Researcher: The target is MraZ, a transcriptional regulator from Mycoplasmopsis pulmonis, and the binder is a 94-residue minibinder.

Target sequence: MALYGNFERSLDPKNRLSLPAKFKTELGSNFYLSVLLDGVVEIRNSEEFENEAHKFKTMNVLDKNARDFARLFFQRTVEVEADKQGRFVLPKHILEKASIQKDVVLVGMGDKVELWSKAKYDSFQDSIDDEKIENIAFKLKESGVEF

Starting binder: SSEEEKLAAMFQEVASSLAENKAYEKAKTGEELFEIFKKFAKEKGYELKPPEEMTEDEIDIFALVLVKYLPPSKGYMMFKFFEEAEELLRRRRQ

Co-folded model of the target and the binder:
Amino acid sequence: MALYGNFERSLDPKNRLSLPAKFKTELGSNFYLSVLLDGVVEIRNSEEFENEAHKFKTMNVLDKNARDFARLFFQRTVEVEADKQGRFVLPKHILEKASIQKDVVLVGMGDKVELWSKAKYDSFQDSIDDEKIENIAFKLKESGVEF
Amino acid sequence: SSEEEKLAAMFQEVASSLAENKAYEKAKTGEELFEIFKKFAKEKGYELKPPEEMTEDEIDIFALVLVKYLPPSKGYMMFKFFEEAEELLRRRRQ
């Protein structure tokens, strides 16, 4: 899976969104939208959805926390179908959870596409500078992460 | 609880058999998947509660078992099926 690049898009009057041509090829006609805690929508094709959900296969079904997390994950996930032009409808509950009104940014992350409201994306980008990035990298090295 | 443990064991036994048979591939909806599961359970001597009699915890045990033994998309179907059933019951009680 090779999903890369940033693309700005706007919802049409029917709350449909056009996929960039490269993302359309990699996602196919049926894919999954998830929106969890940060209000960023994650878009995965069926294979990557299966990979992401694989973590549940080792969970203890008698563990209430595991069940609560599974319920949250699946309740906040929806399968959608793109039309022949690569447009898909964003369900209302996804729009609400992601605070999306019209303008969005699609960000390729390798194995998924992130869908941000334009306002949230710009705010996040404005809050990051090189000094913050260097501090994050330093803290990751202290925890044993190398890059 | 002991009741949840017995239910989980039954769900796992039936789900394992369903996975080996691949009968779940015919299900296009959560309703169809539930009916297929119920038939397999009955063949093993188990009688499933109707959806409206299951607690949220029992539903979540069931759906998570399906995710463990079947493709996660079938767990997705089951969570959506019970979510709709819970909403309908809630509306009737209002």
């Amino acid at each position: 899976m090779a999903l890369y690049g940033n693309f700005e898009r706007s919802l049409d009057p029917k709350n449909r969104l056009s996929l960039p041509a490269k993302f359309k090829t990699e996602l196919g006609s049926n894919f999954y939208l998830s929106v969890l805690l940060d209000g960023v929508v994650e878009i995965r094709n069926s294979e990557e959805f299966e990979n992401e959900a694989h973590k549940f296969k080792t969970m203890n079904v008698l563990d209430k926390n595991a069940r609560d997390f599974a319920r949250l994950f699946f309740q906040r996930t929806v399968e959608v179908e793109a039309d022949k032009q690569g447009r898909f409808v964003l369900p209302k509950h996804i729009l609400e959870k992601a605070s999306i009104q019209k303008d969005v940014v699609l960000v390729g992350m390798g194995d998924k596409v992130e869908l941000w409201s334009k306002a949230k994306y710009d705010s996040f980008q404005d809050s990051i500078d090189d000094e913050k990035i260097e501090n994050i990298a330093f803290k990751l090295k202290e925890s044993g992460v190398e890059f | 609880s002991s009741e949840e443990e017995k239910l989980a064991a039954m769900f796992q036994e039936v789900a394992s058999s369903l996975a080996e048979n691949k009968a779940y591939e015919k299900a296009k909806t959560g309703e169809e998947l539930f009916e297929i599961f119920k038939k397999f359970a009955k063949e093993k001597g188990y009688e499933l509660k109707p959806p409206e009699e299951m607690t949220e915890d029992e539903i979540d045990i069931f759906a998570l078992v399906l995710v463990k033994y079947l493709p996660p998309s079938k767990g997705y179907m089951m969570f959506k099926f019970f979510e709709e059933a819970e909403e309908l019951l809630r509306r009737r009680r209002q």

What is the site like?

Modeller: It is mostly helical, with adjoining strands and a loop. The target offers hydrophobic side chains, including F56, V61 and F74, alongside positively charged K57, R67 and R71. The binder meets them mainly with helices 3 and 4. Every structure and outcome here comes from a prediction of the interface rather than a laboratory measurement.

Researcher: What does G75A do in the binder's helix 4?

Modeller: It is predicted to be deleterious. Neither glycine nor alanine keeps a lasting contact with the target, but binder L70 and K80 lose hydrogen bonds to target K57 and Q75. Alanine usually suits helices, yet its methyl group may nudge the binder's local structure.

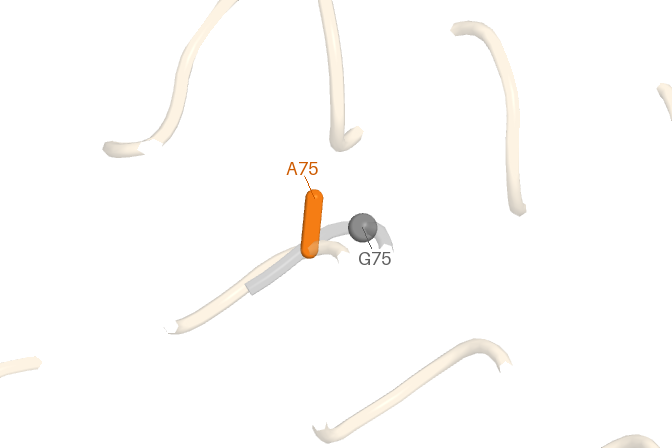
G75A, with no target residue near enough to draw; close-ups show old side chains in gray, new ones in orange and target residues in blue. Each close-up shows one of several predicted models, with close polar atoms joined by dashes; the description keeps to bonds found in a majority of the models.

Researcher: What about F79Y, in the same helix?

Modeller: Computed binding goes up, and this becomes the template. Both rings rest against target A70, R71 and F74, so the contacts don't explain the gain. Tyrosine's hydroxyl may suit the partly polar surroundings of the arginine, though no new hydrogen bond appears.

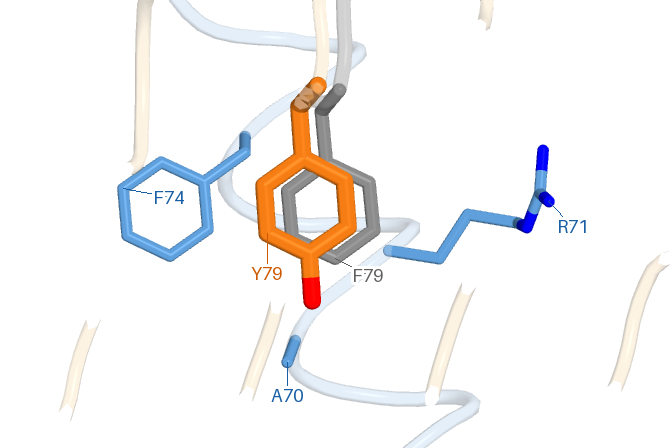
F79Y with target A70, R71 and F74.

Researcher: And L64Y, in helix 3?

Modeller: That is predicted to destabilize the complex. Leucine lies against target F56, V61 and R67. Tyrosine keeps those, reaches target A70 and hydrogen-bonds to the F56 backbone, but binder D57 loses its salt bridge with target R67. The ring may be too bulky to fit without disturbing its neighbours.

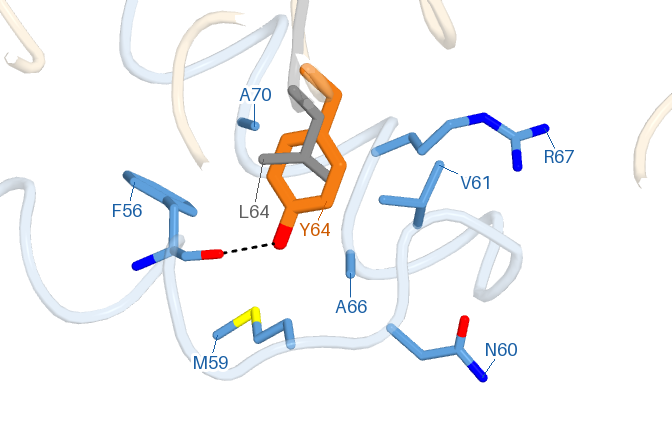
L64Y with target F56, V61, R67, A70 and nearby residues.

Researcher: How does P72A fare, near the start of helix 4?

Modeller: It is predicted to be beneficial and joins F79Y in the template. Proline touches target E50 and A53, whereas alanine touches F49 and E50 and makes a backbone hydrogen bond to E50. Proline has no backbone NH to donate, so supplying one plausibly helps, even though binder D57 and K68 lose polar links to target K64 and K57.

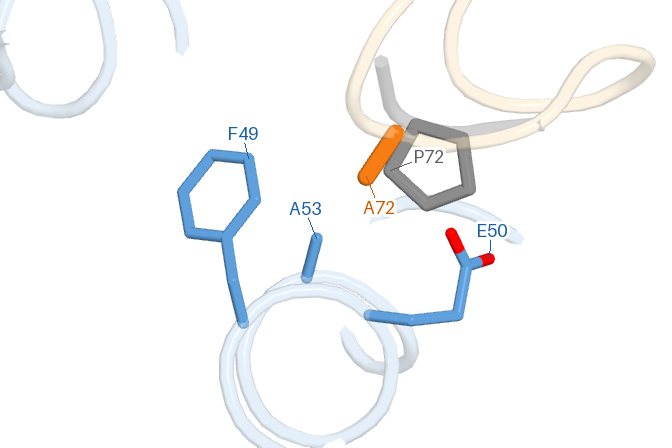
P72A with target F49, E50 and A53.

Researcher: What happens with E4P, in helix 1?

Modeller: It is predicted to be neutral, so the template stands. Glutamate only grazes target L62 and R67, and proline grazes just L62. There is little interaction to lose, and a helix often tolerates proline in its first turn.

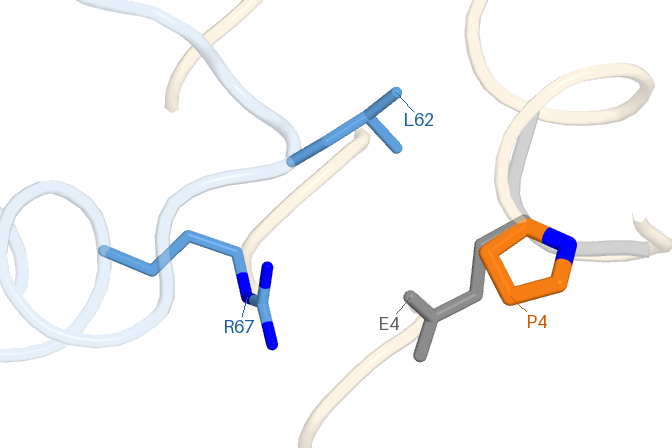
E4P with target L62 and R67.

Researcher: And A8L, further along that helix?

Modeller: Computed binding hardly moves, and the mutation is not kept. Leucine turns alanine's glancing contact with target V61 and L62 into real hydrophobic packing. Other contacts shift both ways, with binder L64 losing target F56 and A66, so the gains may simply be offset.

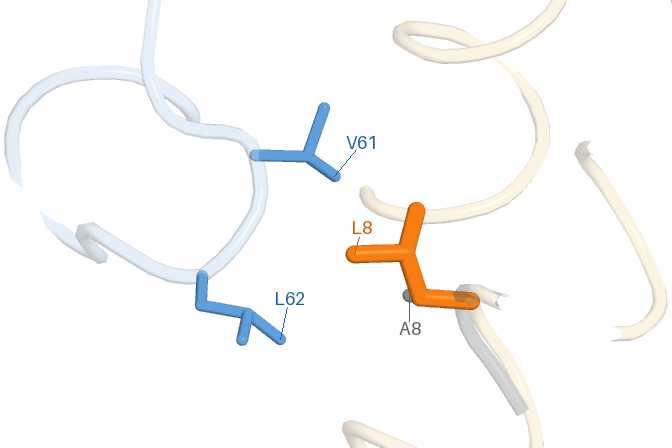
A8L with target V61 and L62.

Researcher: What does the trial of Y79S show?

Modeller: This variant is predicted to bind more weakly, and the tyrosine stays. Serine still touches target F74 but gives up A70 and R71. A hydroxyl alone is apparently not enough: the ring seems necessary to span this patch.

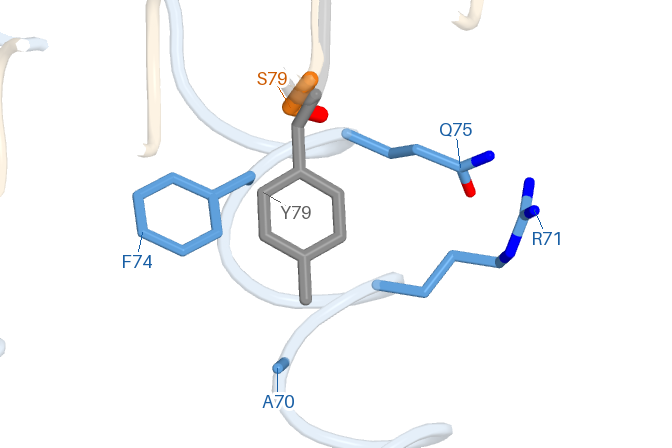
Y79S with target A70, R71, F74 and Q75.

Researcher: What about V67F, in helix 3?

Modeller: Computed binding goes down sharply. Valine nestles against target F56 and F74, with a backbone hydrogen bond to K57. Phenylalanine retains all that and adds target A53, but binder E56 loses its salt bridge to target R71 and binder Y79 leaves target A70. The ring probably overfills the space and displaces other parts of the interface.

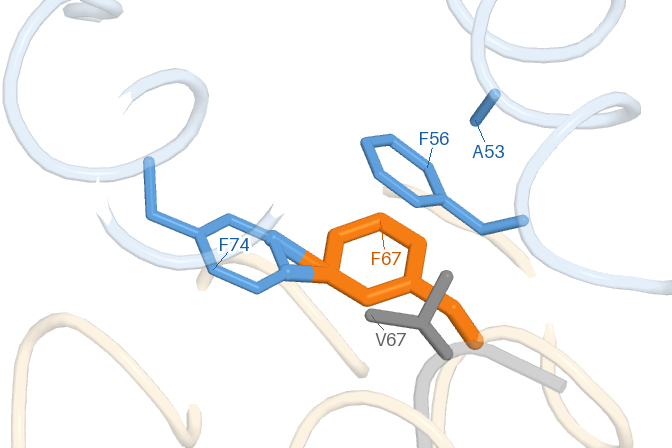
V67F with target A53, F56 and F74.

Researcher: How does E86D do, in helix 4?

Modeller: The mutation is predicted to be neutral and is left out. Glutamate forms a salt bridge with target R71, which the shorter aspartate fails to hold. The bridge appears dispensable, perhaps because binder E56 and D60 also pair with that arginine.

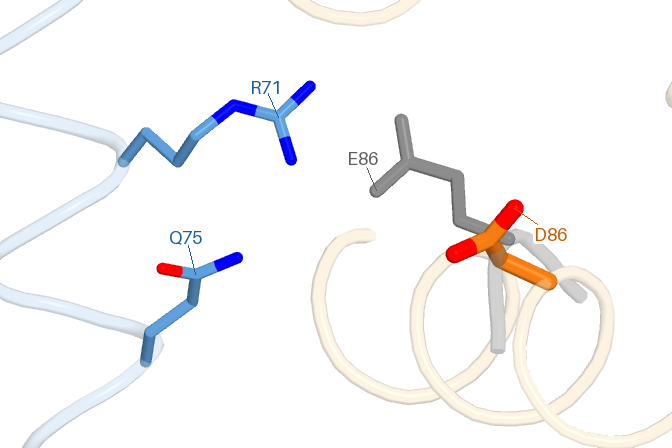
E86D with target R71 and Q75.

Researcher: And D60F, in helix 3?

Modeller: It is predicted to destabilize the complex severely. Aspartate lies against target R67 and R71 and forms a salt bridge with R71, although it is also near the like-charged target D68. Phenylalanine loses the bridge and settles on target A70, R71 and Q75, while binder Y79 loses A70 and R71. The likely cost is both the missing charge and competition between the rings for one surface.

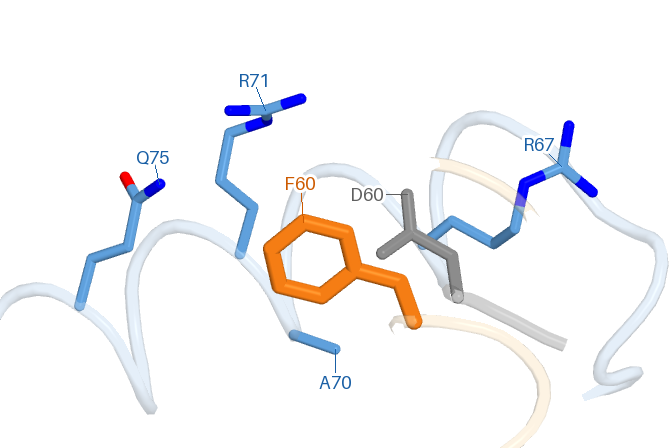
D60F with target R67, A70, R71 and Q75.

Researcher: What is the effect of E83K, in helix 4?

Modeller: Computed binding goes down. Glutamate merely brushes target Q75, and lysine makes no persistent contact. Elsewhere, binder D57 and D60 lose their hold on target R67. A positive charge may be unwelcome facing this arginine-bearing helix, though the direct contacts say little.

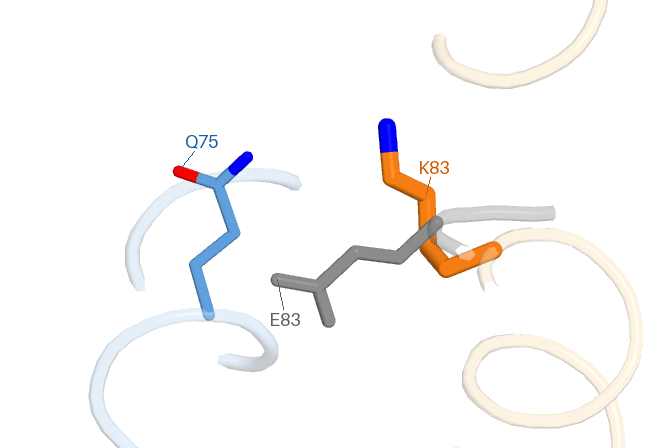
E83K with target Q75.

Researcher: What about A72Q?

Modeller: It is predicted to be deleterious, so alanine remains. Glutamine keeps the backbone hydrogen bond to target E50, adds hydrogen bonds to E52 and the F49 backbone, and extends to A53, F56 and F74. Despite those additions, tucking a polar amide among aromatic rings may cost more than it returns.

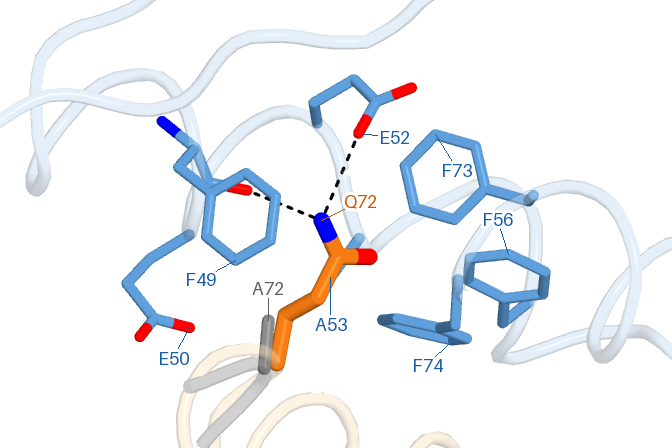
A72Q with target F49, E50, E52, A53, F56, F73 and F74.

Researcher: How does L64M compare with the template?

Modeller: Computed binding is essentially unchanged, and leucine stays. In this template, leucine touches target F56, V61, A66 and R67, and methionine trades F56 for A70. A flexible hydrophobic chain of similar size seems to fill the space about equally well.

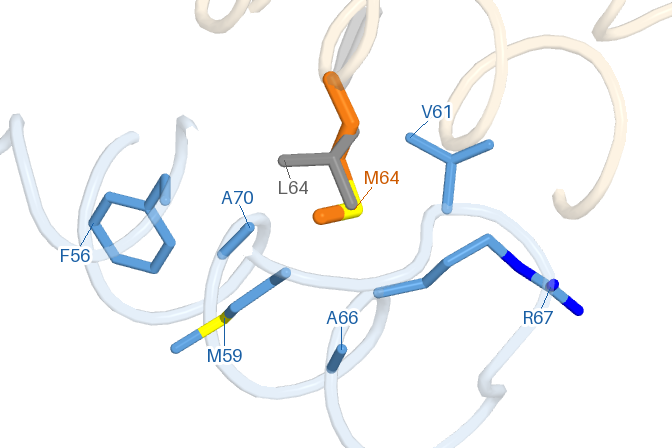
L64M with target F56, V61, A66, R67, A70 and M59.

Researcher: What does Y76F do, in helix 4?

Modeller: The variant is predicted to bind more weakly. Both rings lie against target Y32, F49, F74, T77 and V78. Removing the hydroxyl loses the contact with target E79, including a hydrogen bond to its backbone. That bond may help a large ring sit favorably here.

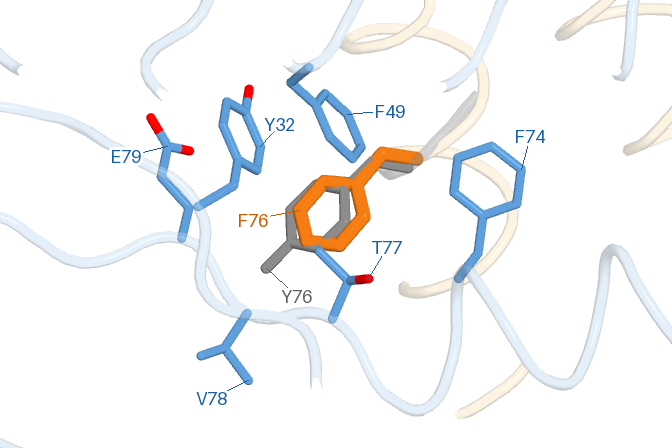
Y76F with target Y32, F49, F74, T77, V78 and E79.

Researcher: And Y76V?

Modeller: It is predicted to be neutral, and the template keeps tyrosine. Valine touches only target F49, F74 and T77. It lacks the hydrogen bond to target E79 as well, and binder K80 loses its bonds to the target backbone. That E79 bond therefore cannot be essential, and the contacts don't explain why valine fares better than phenylalanine.

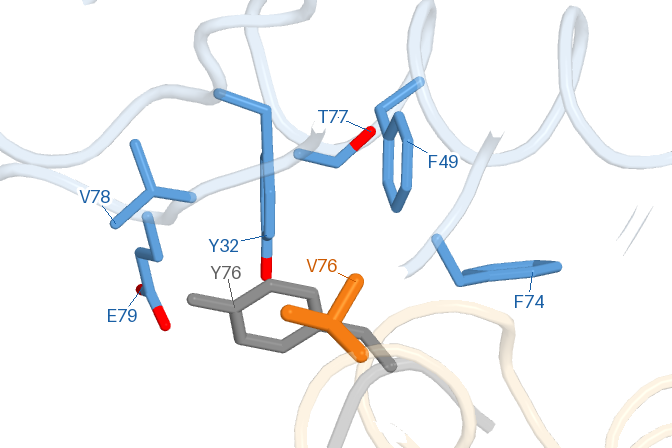
Y76V with target Y32, F49, F74, T77, V78 and E79.

Researcher: What happens with L64V?

Modeller: It is predicted to be strongly deleterious. Valine swaps target F56 for A70, but so does methionine, so that swap alone isn't the cause. Binder D57 also loses its bridge to target R67, and binder L70 its hydrogen bond to target K57. A short, beta-branched side chain may fill the space poorly and suit the helix less.

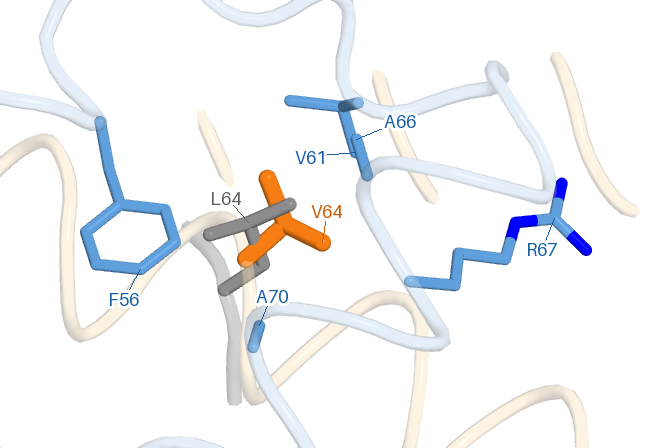
L64V with target F56, V61, A66, R67 and A70.

Researcher: How about A8V?

Modeller: Computed binding stays about level, and alanine is retained. Like leucine, valine makes firmer contact with target V61 and L62, and binder E4 and D57 gain salt bridges to target R67 and K64. Extra contact around this edge of the site seems to count for little.

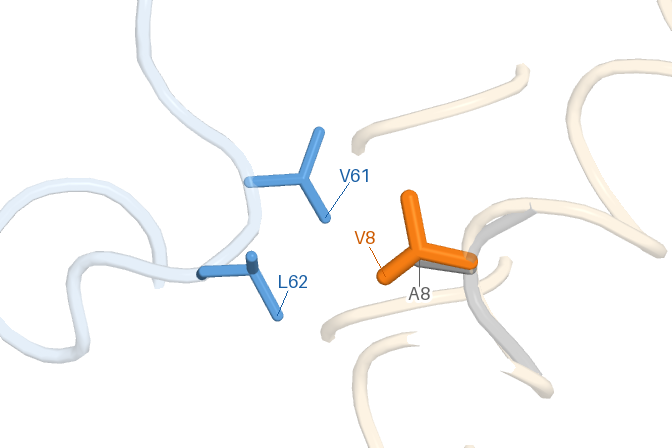
A8V with target V61 and L62.

Researcher: And E56M, in helix 3?

Modeller: That is predicted to be neutral, leaving the template as it is. Methionine still lies along target R71 but cannot form glutamate's salt bridge. Packing against the arginine may suffice while binder D60 and E86 supply negative charge.

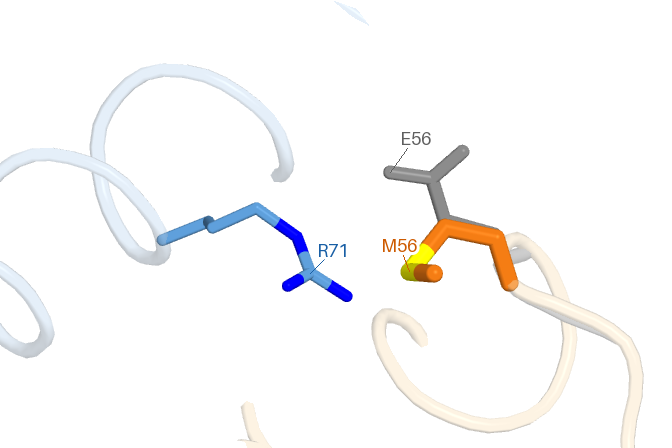
E56M with target R71.

Researcher: Which design comes out best overall?

Modeller: The one carrying F79Y and P72A. It is predicted to bind much more tightly than the starting binder, and its interface is modelled with confidence.

Final binder: SSEEEKLAAMFQEVASSLAENKAYEKAKTGEELFEIFKKFAKEKGYELKPPEEMTEDEIDIFALVLVKYLPASKGYMMYKFFEEAEELLRRRRQ

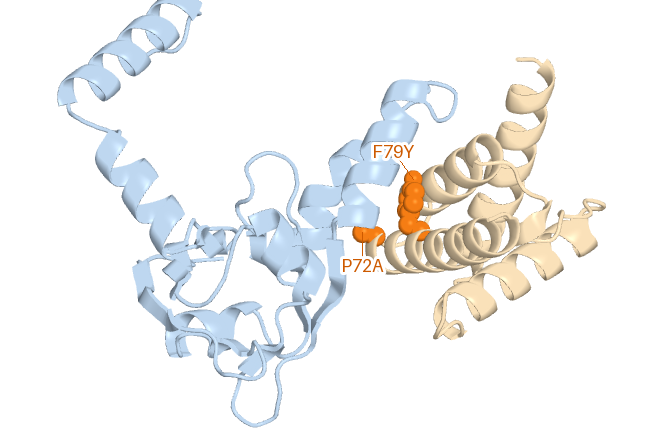
The whole final complex, with the target pale blue, the binder pale orange and the side chains that differ from the start as orange spheres.

Researcher: So what does this target want from a binder?

Modeller: The predictions favor closely fitted side chains over additional contacts. Binder position 64 suits leucine or methionine against target V61 and R67, while position 67 suits a compact valine against target F56 and F74. Binder position 79 calls for a ring, preferably tyrosine, across target A70, R71 and F74. At binder position 72, alanine offers small size and a free backbone NH beside target E50. Binder position 76 accepts tyrosine or valine.

Among the binder's acids around target R71, the predictions favor keeping D60, whereas the salt bridges from E56 and E86 can each be spared individually. Added hydrophobic bulk at binder position 8 brings no predicted gain.

On the binder, the predictions argue against aromatic rings at 60, 64 and 67, valine at 64, proline or glutamine at 72, phenylalanine at 76 and serine at 79. They also favor keeping G75 and avoiding lysine at 83, although neither position makes much direct contact with the target.